Designing a minibinder against a Citrobacter ead/Ea22-like protein

The target was an ead/Ea22-like family protein from Citrobacter, or possibly one domain of it: MTALNKQALRQLATDAHELGIIKRYTKGIEANKRFIAIATPLTVLELLDENLQLQRDKDSLEAVAIAMRDDMRDAREKLEAAEKRIAELEARTVTLPTPYPKGYGLVSDKYNFALEECADAIRAAGIGVKGE

The starting design was a 65-residue minibinder: SPVEEDREMFRRLVRQFQAKLRSVQREIRQVKKEGGKQAVPQLIVLNAQAKAYKRAIAILEEELA

Modelled complex:
């Protein structure tokens, strides 16, 4: 497979264009001859085909980039919603009355036991419990 | 919605604690009916239990308001 030498083609076209403007110089005539020898109808068709394929490739990459942007936006929105829900759950607390000191007797013990039952049920629901 | 789920959780807890309170209140009525030597000490203990449930219910209902 013969690879198109784009660097050589570019240089020869540049020389012919720049020196061709000064038509009274032998170097301009020779630059034109060198350019014409390499710039054939087949060379032009190869560049046009490559340009068309690059445009198709560019359009495909743009479509993929848009899809990835949309996917990332959706993922970010889901992450933000999850973080907000976690913060709401972690901040959700209730304050229950301070229990009586231990050793104050059966009445205090029964009050404290019922209060701890409530605290346990609240915690089991994922809600924090604070004392007063 | 997350907000409505949280409110339903609080309503469930209130119902649970109300059931416990009703059970204690039934026991209070039974002790009053039967009387006897231990009625006064038993009522003091049962009222302490009821007080704990009532206070927990009030706190949760305030959160629902």
């Amino acid at each position: 497979m013969t690879a198109l030498n784009k660097q050589a083609l570019r240089q020869l076209a540049t020389d012919a264009h720049e020196l061709g403007i000064i038509k009274r110089y032998t170097k301009g005539i020779e630059a034109n001859k060198r350019f014409i020898a390499i710039a054939t109808p087949l060379t032009v068709l190869e560049l046009l085909d490559e340009n068309l394929q690059l445009q198709r490739d560019k359009d495909s990459l743009e479509a993929v980039a848009i899809a990835m942007r949309d996917d990332m936006r959706d993922a970010r929105e889901k992450l933000e919603a999850a973080e907000k829900r976690i913060a709401e759950l972690e901040a959700r607390t209730v304050t229950l009355p301070t229990p009586y000191p231990k050793g104050y007797g059966l009445v205090s013990d029964k009050y404290n036991f019922a209060l701890e039952e409530c605290a346990d049920a609240i915690r089991a629901a994922g809600i924090g419990v604070k004392g007063e | 919605s997350p907000v409505e789920e949280d409110r339903e959780m609080f309503r469930r807890l209130v119902r649970q604690f109300q059931a416990k309170l009703r059970s204690v209140q039934r026991e209070i009525r039974q002790v009053k009916k039967e009387g006897g030597k231990q009625a006064v000490p038993q009522l003091i203990v049962l009222n302490a239990q009821a007080k704990a449930y009532k206070r927990a219910i009030a706190i949760l209902e305030e959160e629902l308001a």

The site combined a helical stretch of the target, from L106 to A125, with a short strand, T93 to L96, and the end of the preceding helix. The binder's first helix laid M9, F10, L13 and F17 across a hydrophobic patch around target A121, I122 and I127, while binder E5 and D6 paired with target R85. Its second helix ran from target V107, past Y111 and C118, to the strand.

All structures and binding outcomes here were computed rather than measured. Each variant carried two swaps in the binder and was compared with the template, meaning the best design up to that point.

1. Predicted affinity for V45A/L60R was severely compromised. In the template, binder V45 rested against target L106 and K110, and binder L60 grazed target V94 and I122. The variant could not be placed reliably, so we had no new contacts to read. Trimming the valine or bringing a charge to a hydrophobic patch could each have been costly.

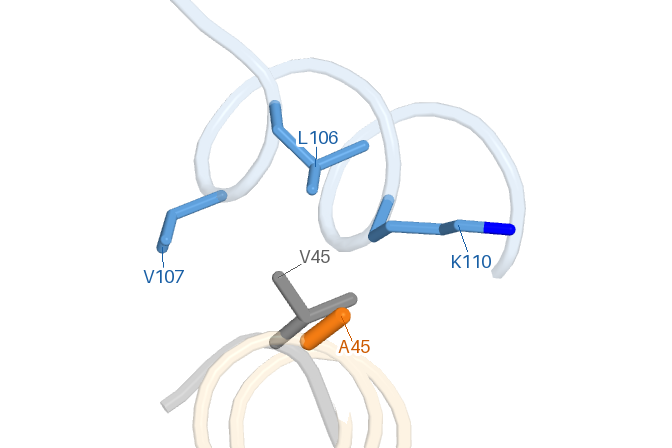
V45A beside target L106, V107 and K110, with the old side chain in gray, the new one in orange and target residues in blue. Each close-up shows one of several predicted models, with close polar atoms joined by dashes; the discussion ignores those that don't recur across predictions.

2. After E5D/Y53L, the modelled affinity for the target was lower. The shorter acid at binder position 5 lost the salt bridge to target R85. Leucine at 53 still met target C118, but gave up the tyrosine's contact with target A114 and its hydrogen bond to E117. Either loss might have mattered.

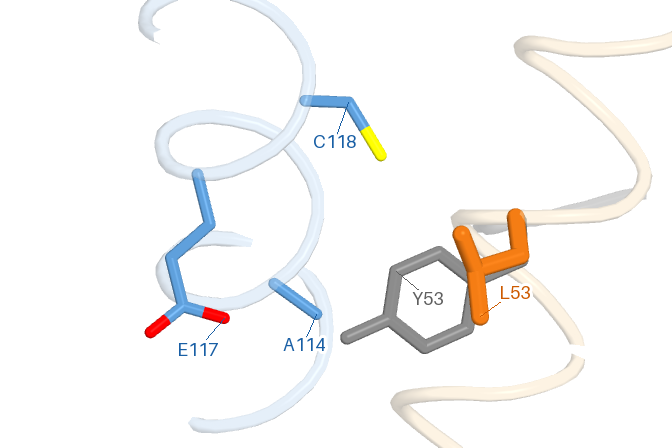
Y53L with target A114, E117 and C118.

3. When D6T/F17L was introduced into the template, predicted binding was left essentially unchanged. Threonine gave up the salt bridge to target R85, but also removed a negative charge near target E88, perhaps an even trade. Leucine at 17 kept target C118 while letting go of A121 and I122. The starting design remained the template.

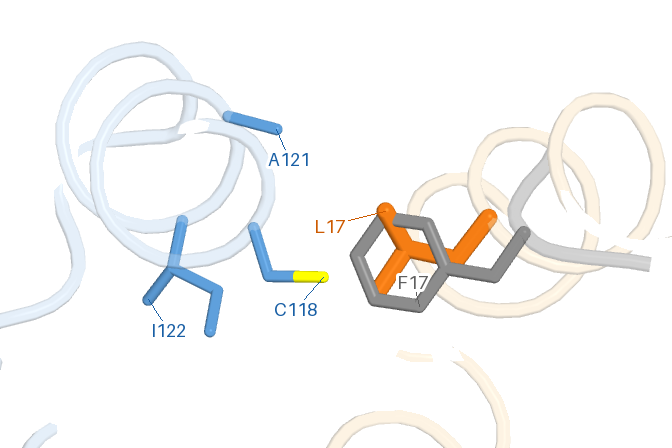
F17L with target C118, A121 and I122.

4. For P2S/A52F, binding was expected to be far weaker than the template's. Binder P2 had touched target R85 and hydrogen-bonded to it through the backbone, while binder A52 had nestled among target Y111, A114 and L115. No dependable complex emerged. A phenyl ring plausibly overfilled a space suited to a methyl group, though the proline swap was not tested separately.

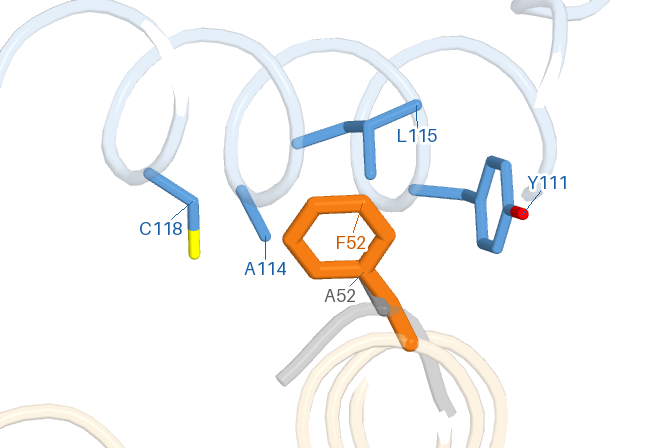
A52F laid onto the template's pose, among target Y111, A114, L115 and C118.

5. With D6A/F10M in the binder, binding was predicted to stay about the same. Methionine retained only target I127 from the phenylalanine's contacts with R92, V94 and I127. The salt bridges from binder positions 5 and 6 to target R85 both disappeared, suggesting that these charge pairs contributed little.

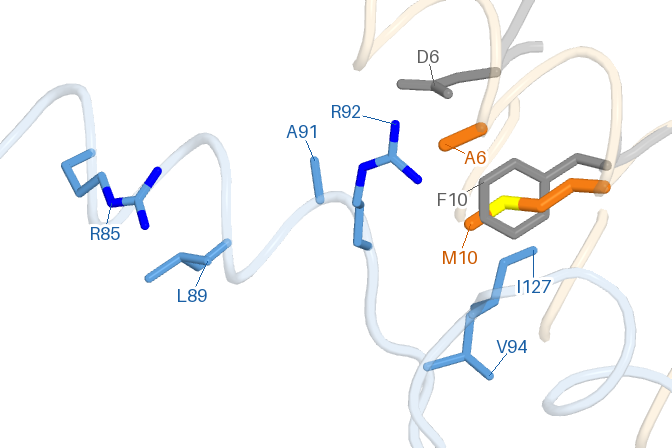
D6A/F10M with target R85, A91, R92, V94 and I127.

6. For D6E/Y53I, the computed affinity held steady. The longer acid at 6 left target R85 to lie against R92. Isoleucine at 53 only brushed target C118 and could not hydrogen-bond to E117, so that bond appeared dispensable, at least in this pairing.

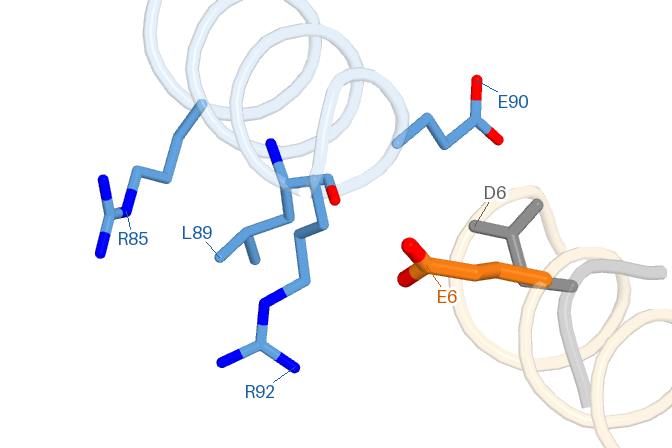
D6E with target R85, L89, E90 and R92.

7. Predicted affinity for L13Y/L60M fell sharply. Binder L13 had sat against target A121 and I122, with binder L60 at the fringe of target V94 and I122. The variant's position on the target was uncertain. Tyrosine may have been too large or polar for that patch, although the methionine could have shared the blame.

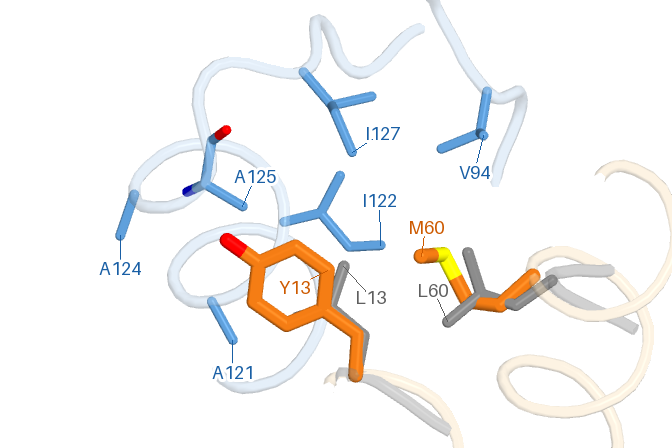
L13Y/L60M laid onto the template's pose, near target V94, A121, I122, A125 and I127.

8. After Y53Q/R55K, the modelled affinity was lower. Glutamine at 53 lost the hydrogen bond to target E117 and most of the ring's packing. Lysine at 55 stayed against target P97 but lacked arginine's hydrogen bond to target Y111. A new bond from binder K51 to target Y100 apparently did not make up the difference.

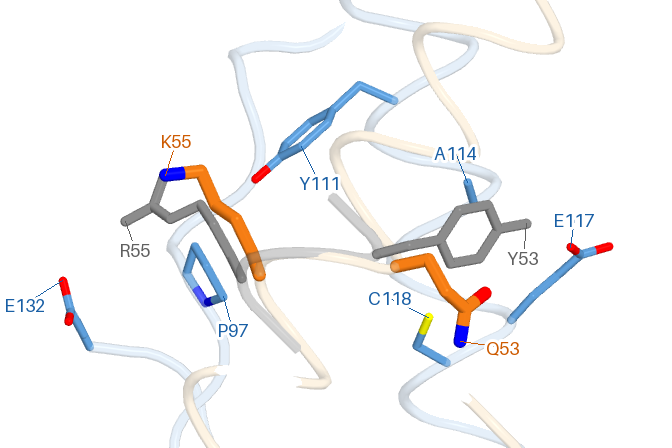
Y53Q/R55K with target P97, Y111, A114, E117 and C118.

9. When A48G/Q49M went into the template, predicted binding was greatly weakened. Glycine skimmed target V107 and Y111 as alanine had, and methionine met target K110 as glutamine had, so the local contacts did not explain the drop. Elsewhere, the links from binder R55 to target Y111 and from binder E5 to target R85 were lost. Glycine might have loosened the helix here.

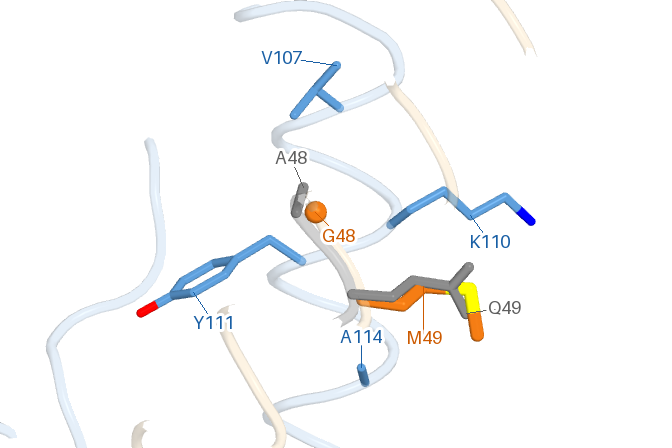
A48G/Q49M with target V107, K110, Y111 and A114.

10. For K20E/A48L, expected binding was much weaker than the template's. Binder K20 had been just within reach of target E117, and binder A48 of target V107 and Y111. With no trustworthy arrangement for the variant, we could only infer repulsion between two glutamates, crowding by the leucine, or both.

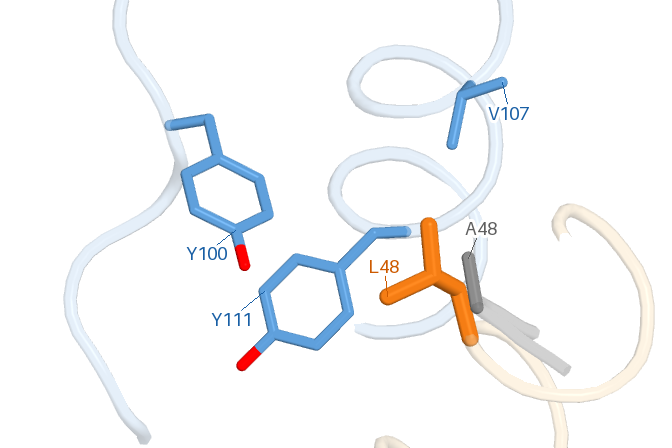
A48L with target Y100, V107 and Y111.

11. With A52V/R55Q in the binder, binding was predicted to weaken greatly. Valine kept alanine's neighbours, target Y111, A114 and L115, and glutamine still hydrogen-bonded to Y111 but lost target P97. Binder K51 also came away from target Y111. The branched valine may have wedged the helices apart, though its effect could not be separated from the glutamine's.

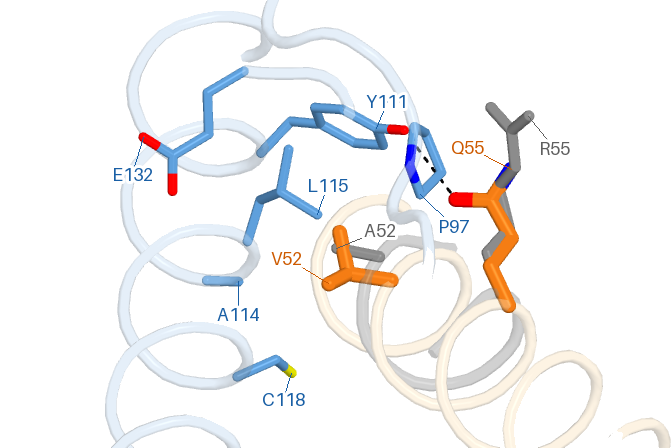
A52V/R55Q with target P97, Y111, A114 and L115.

12. For D6R/A52Q, the computed affinity declined steeply, and the binder found no convincing placement. Arginine reversed the charge that had paired with target R85, while glutamine put a long polar group where alanine had met target Y111, A114 and L115. Other swaps at 6 had been tolerated, making crowding at 52 a plausible but unproven explanation.

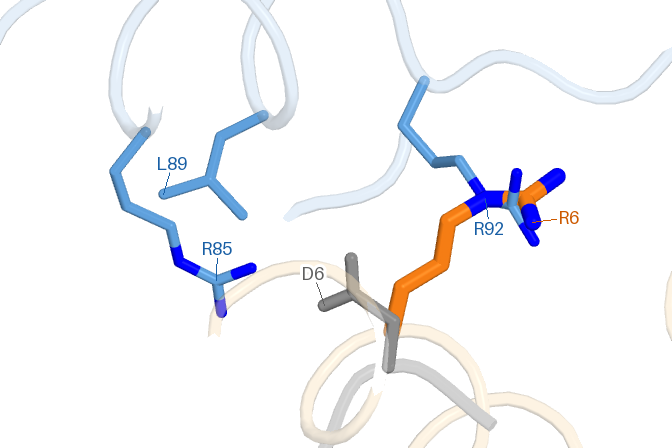
D6R laid onto the template's pose, near target R85, L89 and R92.

13. Predicted affinity for I44G/E63K was improved. Glycine at 44 gave up most of the contact with target V107. Lysine at 63 kept the contact with target V94 and added hydrogen bonds to the backbone of target E90 and T93. There, where a helix gave way to the strand, lysine could donate to carbonyl oxygens as glutamate could not. Binder L13, A48 and K51 also gained contacts with target A125, Y111 and Y100, respectively. Neither swap was tested alone, and both were carried into the new template.

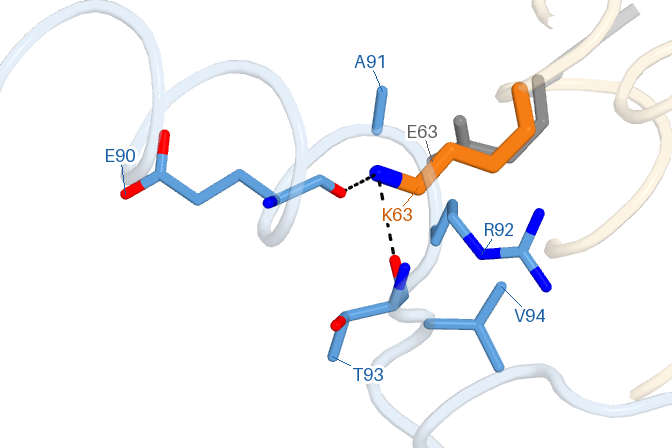
E63K with target E90, A91, R92, T93 and V94.

14. After F10G/F17L, the modelled affinity was lower than the new template's. Glycine at 10 lost target V94 and I127, and leucine at 17 kept only glancing contact with target C118 and A121. Each ring had been replaced before without a net penalty, so the trouble may have been removing a side chain entirely or thinning both positions together.

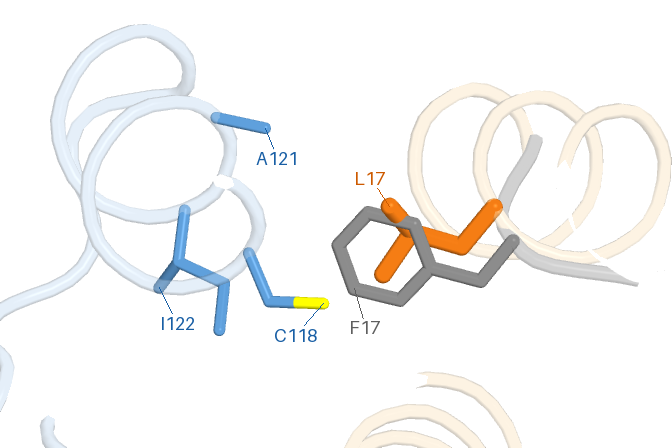
F17L beside target C118, A121 and I122.

15. When Q16F/Y53R was introduced into the template, predicted binding was weakened. Phenylalanine at 16 hardly reached target A121, just like the glutamine. Arginine at 53 turned the hydrogen bond with target E117 into a salt bridge but lost C118, and binder L13 and Q49 slipped off target A121 and K110. The charge pair seemed a poor exchange for that packing.

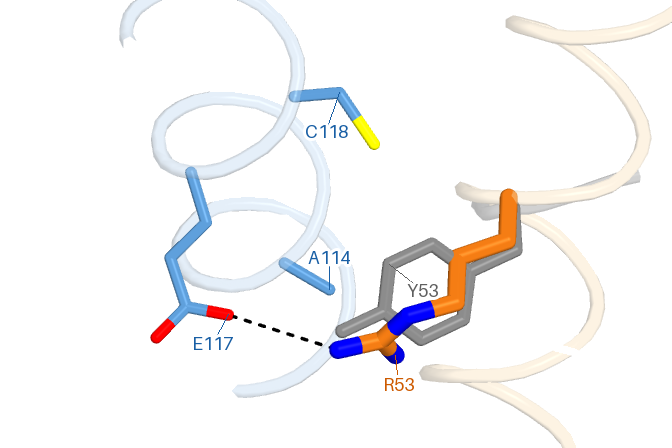
Y53R with target A114, E117 and C118.

16. For L13W/Q49Y, binding was expected to fall far below the template's. Binder L13 had fitted against target A121, I122 and A125, and binder Q49 against target K110. The variant gave no reliable bound structure. As with L13Y, a bulky ring at 13 may not have fitted, but again a second swap clouded the reading.

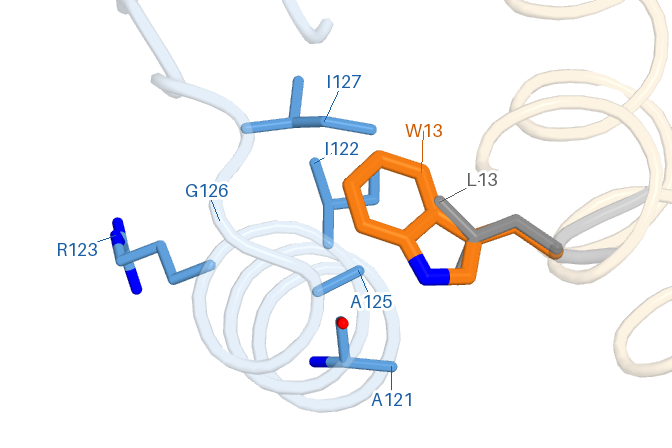
L13W laid onto the template's pose, near target A121, I122, A125 and I127.

17. With K51L/A56V in the binder, binding was predicted to improve. Leucine at 51 surrendered the hydrogen bond to target Y100 but stayed against the Y111 ring. Valine at 56 kept target C118 and also reached L96, while binder R55 regained its hydrogen bond to target Y111. Fuller hydrophobic packing probably helped, through either swap or both, and the pair joined the template.

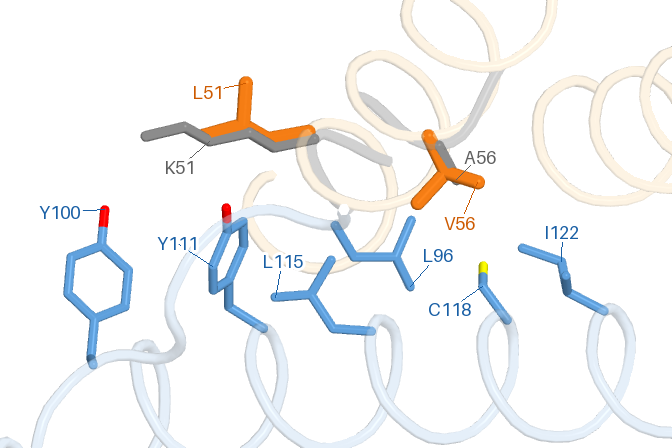
K51L/A56V with target L96, Y100, Y111 and C118.

18. For F10M/Q49E, the computed affinity held steady. Methionine at 10 kept target I127 but lost V94, while glutamate at 49 added a salt bridge to the existing contact with target K110. Gain and loss may have cancelled, or both may have been small. Neither swap was kept.

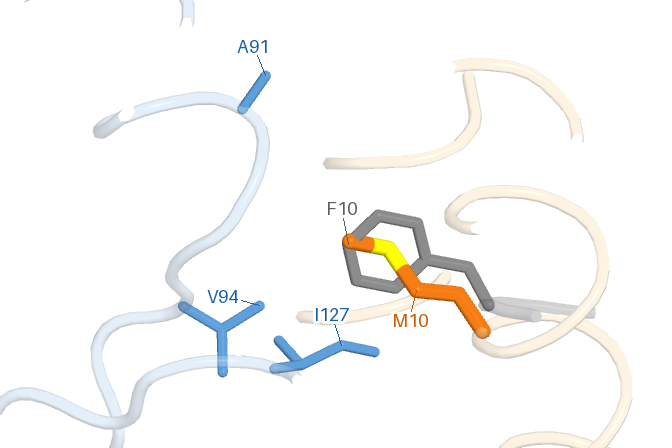
F10M with target A91, V94 and I127.

19. Predicted affinity for M9A/Q49E was essentially unaltered. Alanine at 9 lost target A125 and only grazed I127, while binder L13 recovered contact with target A121. Glutamate at 49 lay against target K110 without a salt bridge this time, suggesting that the pairing was marginal. The template stayed as it was.

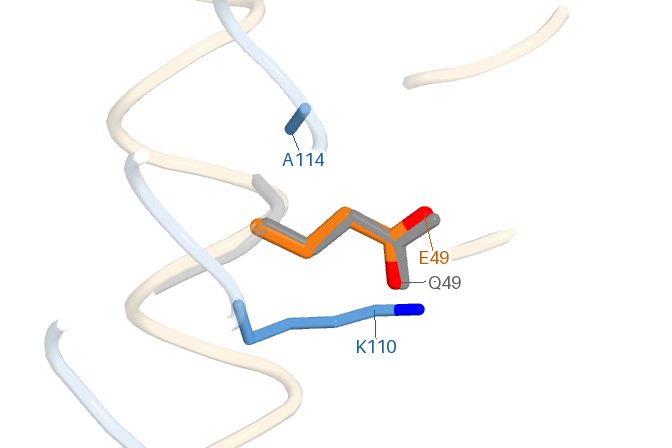
Q49E with target K110 and A114.

The best design overall came from variant 17 and carried I44G/K51L/A56V/E63K. It was predicted to bind far better than the start, with a confidently modelled interface.

Its sequence was: SPVEEDREMFRRLVRQFQAKLRSVQREIRQVKKEGGKQAVPQLGVLNAQALAYKRVIAILEEKLA

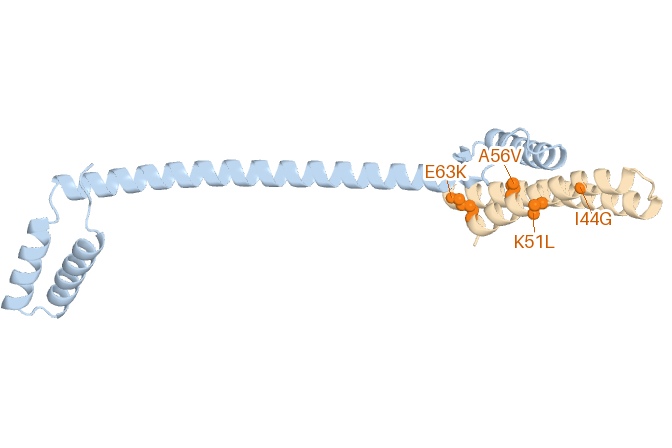
The whole final complex, with the target in pale blue, the binder in pale orange and I44G/K51L/A56V/E63K as orange spheres.

So what did this target want? The predictions favored a closely fitted hydrophobic face across both binder helices. On the first, F10, L13 and F17 covered target V94, C118, A121, I122, A125 and I127, with methionine tolerated at 10 and, in one pairing, leucine at 17. On the second, they favored valine at 45, small alanines at 48 and 52, leucine at 51 against target Y111, and valine at 56 with isoleucine at 59 against target L96.

Around that face, the favored design placed hydrogen-bond donors: binder K63 to the backbone of target E90 and T93, binder R55 to target Y111 and, less strictly, binder Y53 to target E117. Binder positions 6 and 9 accepted smaller side chains, and 49 accepted glutamate.

The predictions argued against anything larger than alanine at 52, glycine or leucine at 48, aromatic rings at 13, arginine or methionine at 60, and stripping 10 and 17 together. Because the swaps always came in pairs, each of these preferences remained an inference.